# Nanobody edits at a helical site on glycerol dehydrogenase

The target is glycerol dehydrogenase from Clostridium sp., possibly a single domain of the enzyme. Its site is mostly helical and mixes aromatic, aliphatic and charged side chains.

Target sequence: MAGTSRPCSGSEHMISHSIDYILGGRAPHGIQVALGTIISLMLYKEDYSVIIDIYKRLEISLPKLTREEFLRVMDYAPETRKGRYTIFDTIDDKKVYEDIYEELSHMGIF

Starting nanobody: QVQLVESGGGLVQVGGSLRLSCVVSGSIDDLSVMGWYRQAPGKRREMVADIASEGATRYAGSVKGRFTISRDNAKKTSYLQMNNVKPEDTGVYYCRLWNGSSYWGQGTQVTVSS

Computed backbone of the complex, before any changes:
């Protein structure tokens, strides 16, 4: 799966589960995990462009979230898998979520 | 600003039933999660069940099939129906509201006697 192996270990699924739980689901599971993977790579400061390019070429839309929805989903995601060390345990300043939202909005994802 | 009040705790015999209620004063929104946690003496507080505003639920494995969480959004209330209780269900039960921040009730004691 992801070449760096552990940077996305579980966080992409936690984001997808949070979308399911908080928002009632916004896309099929695989599509929500793809969005979660993009967000996870952005958190790790790794290259996410390949995934976006693949979805654009396949003409598959990723779920659109409002700013409030996105921030709530990200805040809740750690609650979906308590007791597991993830990228969420390293985040000191949640302004990073705002920055991710703005970037995804500029790309037309949100 | 936000306060949570639990009620319904008490003594219950093994195999019996008990219903807990938690009323929220203040505003809640449609992105909130209401939940129940419990703490036995000397142990960490653990999640029992929670319920999202749109009705999705989660349960700890130890209570699945025996406990049911529900919420009434108009009354700003969550309920935990505890059926077929076991001695290991004994503890202080805390309700939680999560809306980006966590708010907790003071706790209500549940004691399961044989």
């Amino acid at each position: 799966m992801a070449g760096t192996s552990r940077p996305c270990s579980g966080s992409e699924h936690m984001i997808s589960h949070s979308i399911d739980y908080i928002l009632g689901g916004r896309a099929p599971h695989g599509i929500q995990v793809a969005l979660g993977t993009i967000i996870s790579l952005m958190l790790y400061k790794e290259d996410y462009s390949v995934i976006i390019d693949i979805y654009k070429r396949l003409e598959i839309s990723l779920p659109k979230l409002t700013r409030e929805e996105f921030l709530r989903v990200m805040d809740y995601a750690p609650e979906t898998r308590k007791g597991r060390y993830t990228i969420f345990d390293t985040i000191d300043d949640k302004k990073v979520y705002e920055d991710i939202y703005e970037e995804l909005s500029h790309m037309g994802i949100f | 600003q936000v306060q949570l009040v639990e009620s319904g705790g008490g003594l219950v015999q093994v195999g019996g039933s008990l219903r807990l209620s938690c009323v929220v004063s203040g505003s809640i929104d449609d992105l909130s999660v209401m939940g129940w946690y419990r703490q036995a003496p000397g142990k960490r507080r653990e999640m029992v069940a929670d319920i999202a505003s749109e009705g999705a639920t989660r349960y700890a494995g130890s209570v699945k099939g025996r406990f049911t969480i529900s919420r009434d959004n108009a009354k700003k209330t969550s309920y935990l129906q505890m059926n077929n209780v076991k001695p290991e269900d004994t503890g202080v039960y805390y309700c939680r509201l999560w809306n980006g921040s966590s708010y907790w009730g003071q706790g209500t004691q549940v004691t399961v006697s044989s």

All structures and binding outcomes here come from prediction, not experiment. Residues are numbered sequentially along each chain, without an antibody numbering scheme. Each mutant is made from and compared with the working design, the best so far. Edits always refer to the nanobody, whose three binding loops are CDR1, CDR2 and CDR3.

## CDR1 and the patch around target Arg72

The Asp29→Leu mutant is predicted to be a much weaker binder than the working design. In CDR1, Asp29 forms a salt bridge with target Arg72, despite lying near the like charge of target Glu68. The mutant cannot be placed reliably on the target. Leucine removes both charge interactions, and the attraction appears to matter more.

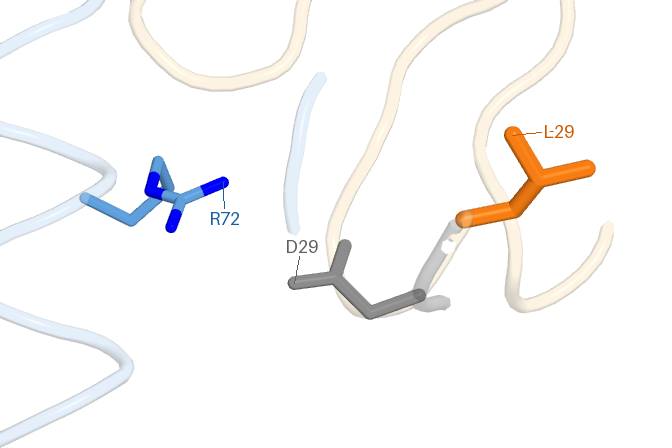
Asp29→Leu beside target Arg72, with the old side chain in gray, the new one in orange and the target in blue. Dashes in these pictures mark polar contacts in a single prediction; a bond that most other predictions lack is treated as absent in the text.

Carrying Leu31→Met/Ser32→Tyr, the nanobody is severely impaired in predicted binding. Leu31 rests against target Ile22, Glu68 and Arg72, and its backbone hydrogen-bonds to Arg72, which binder Ser32 only grazes. No dependable pose emerges. Flexible methionine or bulky tyrosine could disturb this patch, but the pair does not separate their effects.

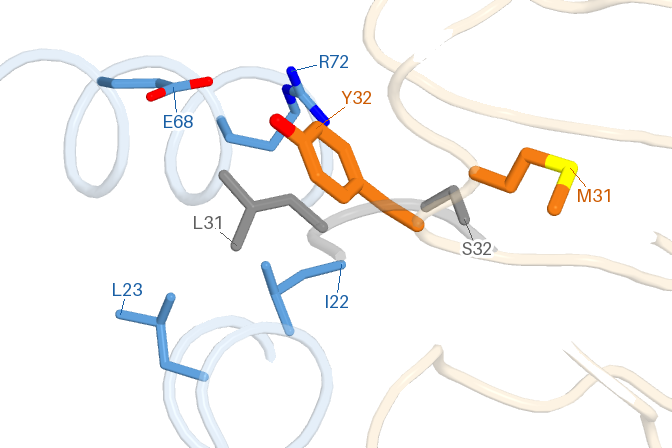
Leu31→Met/Ser32→Tyr, overlaid on the earlier pose, with target Ile22, Leu23, Glu68 and Arg72.

With Leu31→Thr alone, the hold on the target is expected to loosen. Threonine is shorter and more polar than leucine, so it probably covers less of target Ile22 and the aliphatic stems of Glu68 and Arg72. Its actual contacts are uncertain.

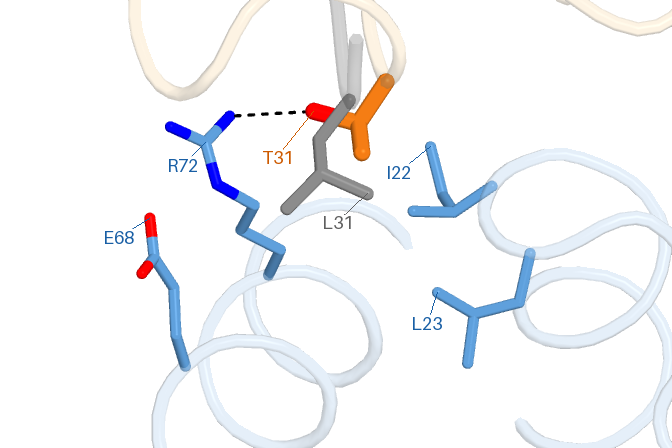
Leu31→Thr with target Ile22, Leu23, Glu68 and Arg72.

For Leu31→Val/Ala52→Ile, the modelled association is disfavored relative to the working design. Valine keeps position 31 hydrophobic but shortens its reach, while isoleucine adds bulk in CDR2, where Ala52 lies against target Tyr21. Either could explain why the mutant finds no settled placement.

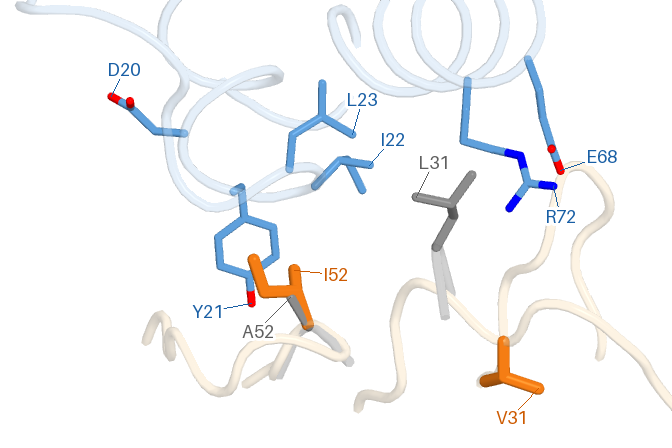
Leu31→Val/Ala52→Ile, overlaid on the earlier pose, with target Asp20, Tyr21, Ile22, Leu23, Glu68 and Arg72.

## Contacts across the two target segments

The next edit, Arg58→Pro, hurts predicted binding. This CDR2 arginine spans the site, packing against target Tyr21 and hydrogen-bonding to Tyr76 and the backbone of Glu79. Proline has neither that reach nor hydrogen-bond donors, and it constrains the backbone, which may explain the uncertain pose.

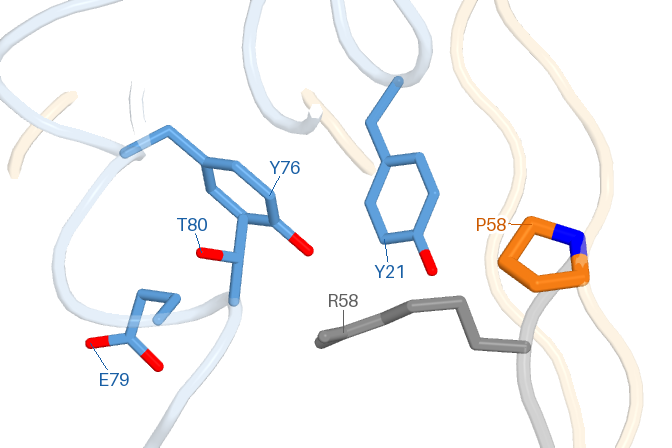
Arg58→Pro with target Tyr21, Tyr76, Glu79 and Thr80.

For Leu31→Thr/Ala52→Ser, computed binding deteriorates. Hydroxyl groups replace nonpolar surface at two contacts, one by target Ile22 and one by Tyr21, and the pose is unresolved. Since threonine is already unfavorable alone, serine's own effect is unknown.

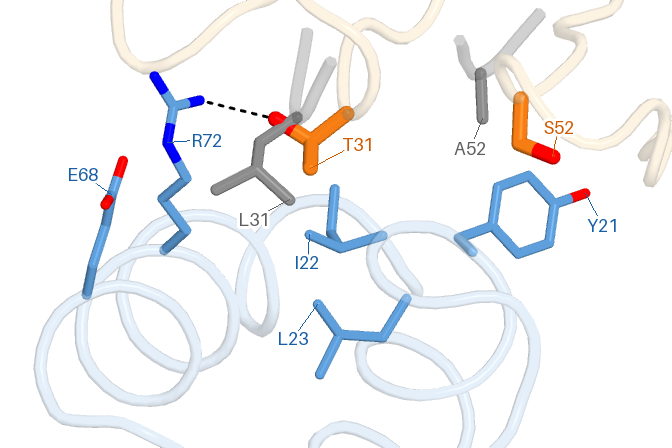
Leu31→Thr/Ala52→Ser with target Tyr21, Ile22, Leu23, Glu68 and Arg72.

The Asp29→Glu/Leu31→Phe mutant is modelled as a weaker binder. Both edits keep the general chemistry but enlarge the side chain, and no reliable arrangement results. Glutamate may misalign the salt bridge to target Arg72, or phenylalanine may fit poorly against Ile22.

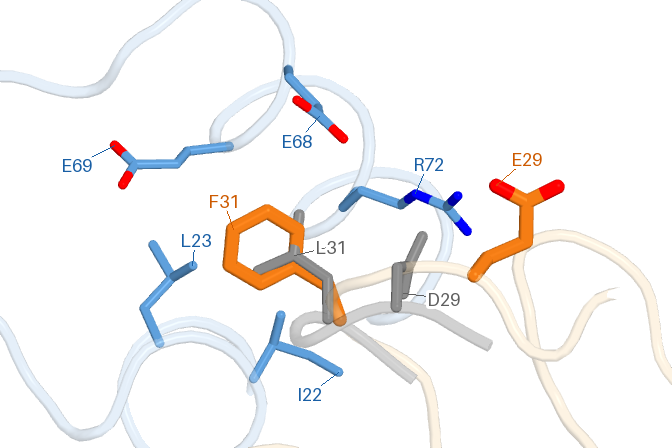
Asp29→Glu/Leu31→Phe with target Ile22, Leu23, Glu68, Glu69 and Arg72.

Carrying Arg96→Ile/Asn99→Asp in CDR3, the nanobody is greatly impaired in predicted binding. Arg96 forms a salt bridge with target Glu79, whereas Asn99 only brushes target Arg72. Together the edits remove that bridge's positive partner and add negative charge near an acid-rich site. Either may contribute, and the mutant's placement is undetermined.

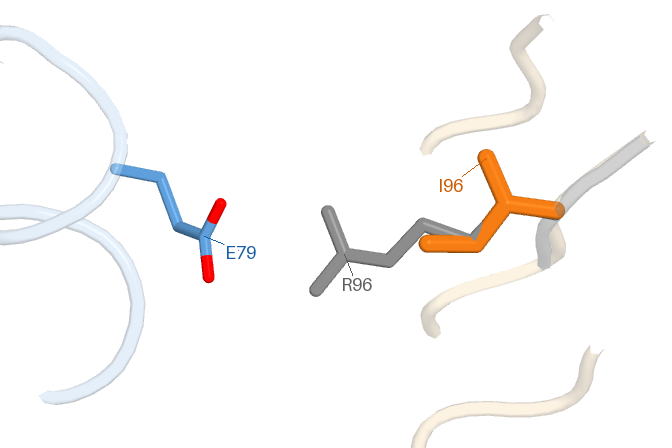
Arg96→Ile, overlaid on the earlier pose, with target Glu79.

With Val33→Gln, the hold on the target is expected to loosen sharply. In CDR1, Val33 packs against both target Tyr21 and Tyr76. A longer, polar side chain probably suits these rings less well than a compact hydrophobic one, although no trustworthy pose is available to confirm this.

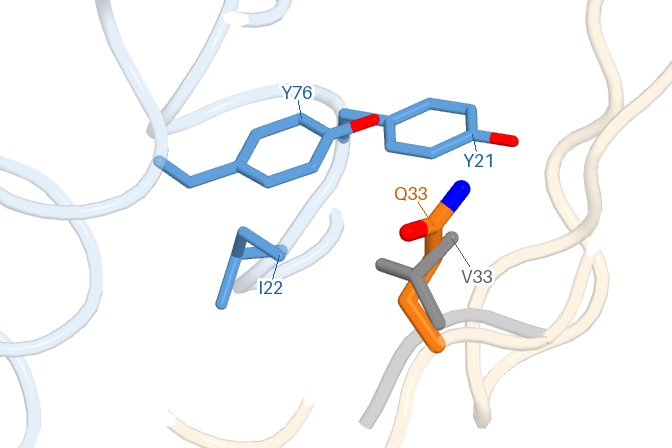
Val33→Gln, overlaid on the earlier pose, with target Tyr21, Ile22 and Tyr76.

## CDR3 and the neighbouring loops

For Gly100→Ala, the predicted association is favored over the working design. This CDR3 position makes only glancing contact with target Arg72, before and after. Elsewhere, framework Tyr37 gains a hydrogen bond to target Glu79, and binder Leu31 loses its packing against target Glu68. Alanine may act indirectly by restricting the loop's flexibility. The mutant becomes the working design.

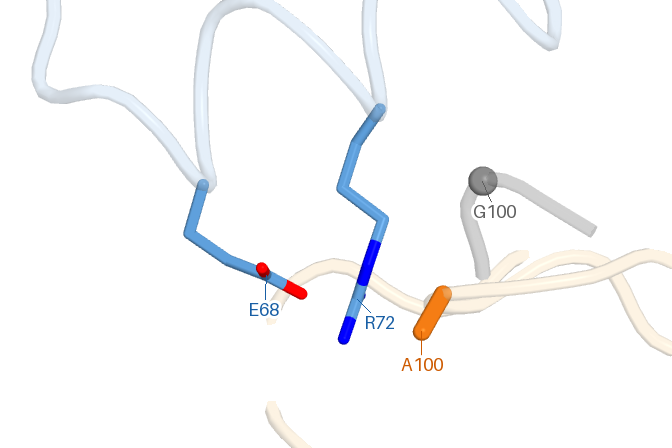
Gly100→Ala, with the old binder overlaid on the new pose, near target Glu68 and Arg72.

The pair Trp98→Gly/Ala100→Gly badly hurts computed binding. In the working design, Trp98 lies against target Tyr76 and Glu79, and glycine removes that whole ring surface. The second edit merely restores the starting residue, which supported a defined pose. This mutant has none, so losing tryptophan is probably the main cause.

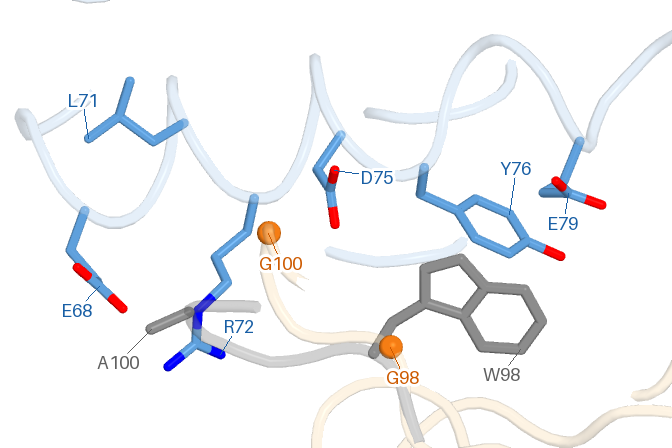
Trp98→Gly/Ala100→Gly, overlaid on the earlier pose, with target Glu68, Leu71, Arg72, Asp75, Tyr76 and Glu79.

For Asn99→Asp alone, predicted binding deteriorates steeply. Asn99 has little contact with target Arg72, and although aspartate might seem a good partner for arginine, no stable placement emerges. The contacts do not explain so large an effect; the amide may help shape CDR3. This edit could also account for the earlier loss with Arg96→Ile/Asn99→Asp.

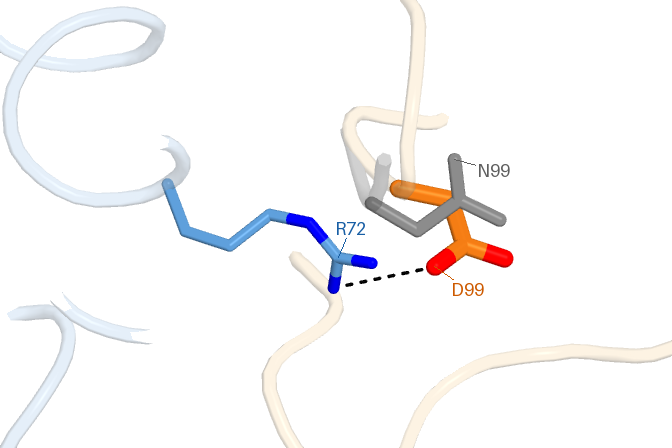
Asn99→Asp beside target Arg72.

The Ser32→Tyr mutant is predicted to be a far weaker binder. Serine scarcely meets target Arg72, so little direct contact is at stake, yet the mutant's pose is unreliable. A large ring may crowd the interface or distort CDR1, which would also fit the result for Leu31→Met/Ser32→Tyr.

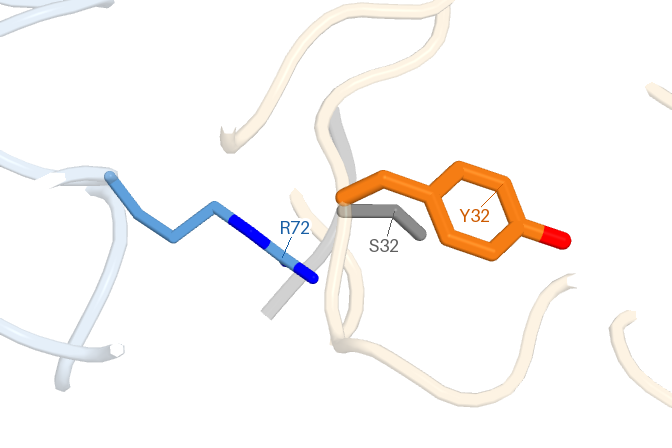
Ser32→Tyr, overlaid on the earlier pose, with target Arg72.

Carrying Ala52→Val, the nanobody is heavily impaired in modelled binding and has no well-defined position on the target. Alanine's methyl group sits against target Tyr21, apparently with little room for branching. That reading fits the earlier isoleucine mutant, while the serine mutant leaves open whether a small polar residue is tolerated.

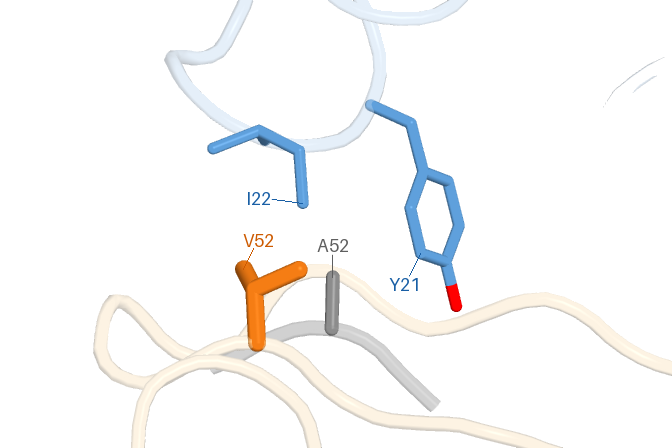
Ala52→Val with target Tyr21 and Ile22.

With Asn99→Ser, the hold on the target is expected to loosen, and the pose is again uncertain. The marginal contact with target Arg72 offers little explanation. Serine is neutral, so added charge cannot account for both substitutions here. Both remove the amide, which points to a role for asparagine itself.

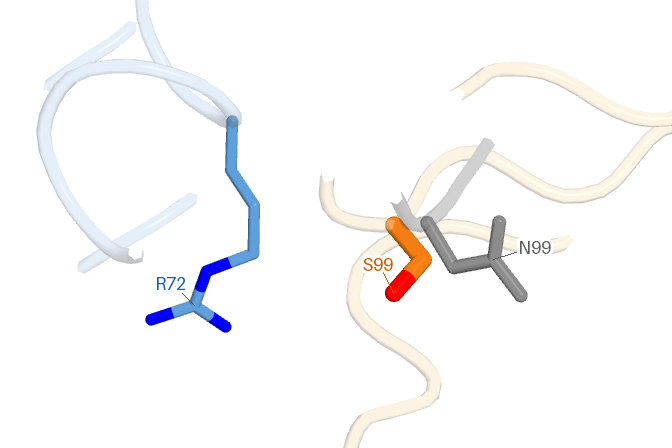
Asn99→Ser beside target Arg72.

## The CDR2 side of the interface

For Glu54→Asn/Ser101→Leu, the predicted association is strongly favored over the working design. In CDR2, Glu54 has no persistent target contact, whereas Asn54 hydrogen-bonds to the backbone of target Tyr21. Position 101 in CDR3 makes no steady contact as either residue. Elsewhere, binder Leu31 regains target Glu68, binder Asp50 packs against target Tyr76, and the backbone of binder Arg58 hydrogen-bonds to target Tyr21.

Unlike glutamate, asparagine can donate a hydrogen bond to a backbone carbonyl, and it brings no negative charge to this acidic site. That is a plausible explanation, but neither edit is tested alone. Both are carried forward.

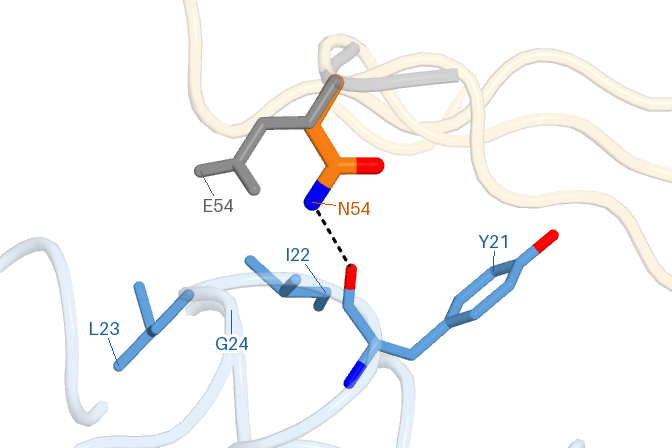
Glu54→Asn with target Tyr21, Ile22, Leu23 and Gly24.

The edit Ala56→Asn helps predicted binding. Ala56, also in CDR2, packs against target Tyr21 and hydrogen-bonds to it through its own backbone. Asparagine keeps both interactions and adds hydrogen bonds to the backbone of target Asp20 and Tyr21, while binder Asn54 gains one to the backbone of target Ile22. The two amides appear to satisfy adjacent polar groups along the target's main chain. This edit is retained.

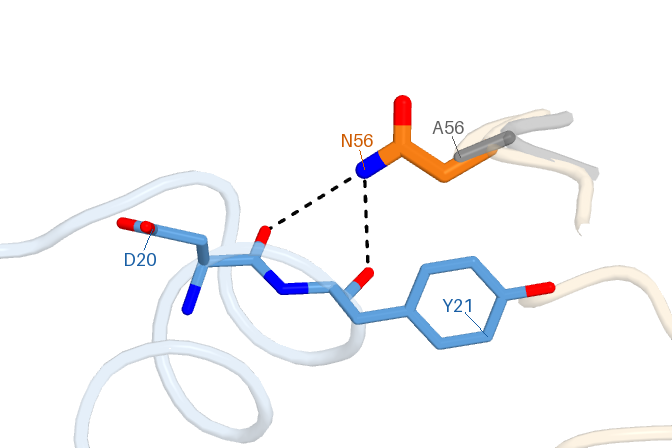
Ala56→Asn with target Asp20 and Tyr21.

## The assembled interface

The best design overall carries Glu54→Asn/Ala56→Asn/Gly100→Ala/Ser101→Leu. It is predicted to bind far better than the starting nanobody, and its interface is modelled with confidence.

Final nanobody: QVQLVESGGGLVQVGGSLRLSCVVSGSIDDLSVMGWYRQAPGKRREMVADIASNGNTRYAGSVKGRFTISRDNAKKTSYLQMNNVKPEDTGVYYCRLWNALSYWGQGTQVTVSS

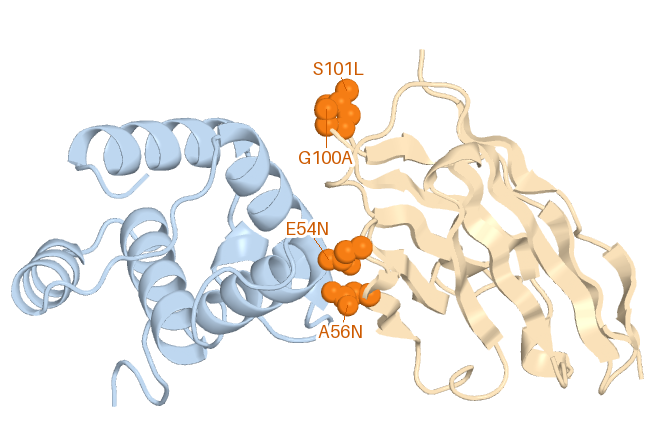
The final complex, with the target in pale blue, the nanobody in pale orange and the side chains that differ from the start as orange spheres.

## What the predictions favor

Target Tyr21 and Tyr76 form the centre of the modelled interface. The predictions favor compact hydrophobic residues against them, with binder Val33 touching both and Ala52 touching Tyr21. Binder Asp50 and Arg58 pack and hydrogen-bond around these rings, and the broad indole of Trp98 covers target Tyr76 and Glu79. The target backbone from Asp20 to Ile22 appears to suit short, neutral amides at binder positions 54 and 56, although only the latter is tested alone.

Complementary charges flank this centre. Binder Asp29 pairs with target Arg72, beside the packing of binder Leu31 against target Ile22, Glu68, Glu69 and Arg72. Binder Arg96 pairs with target Glu79, which also hydrogen-bonds to binder Tyr37. In CDR3, the predictions favor alanine over glycine at position 100 and asparagine at 99, whose backbone bonds to target Arg72 in the final model. The contribution of binder Leu101 is unresolved.

The predictions disfavor a large ring at binder position 32, branching at 52, a long polar side chain at 33 and a short polar one at 31. They also argue against removing the charge of Asp29, the reach of Arg58, the ring of Trp98 or the amide of Asn99.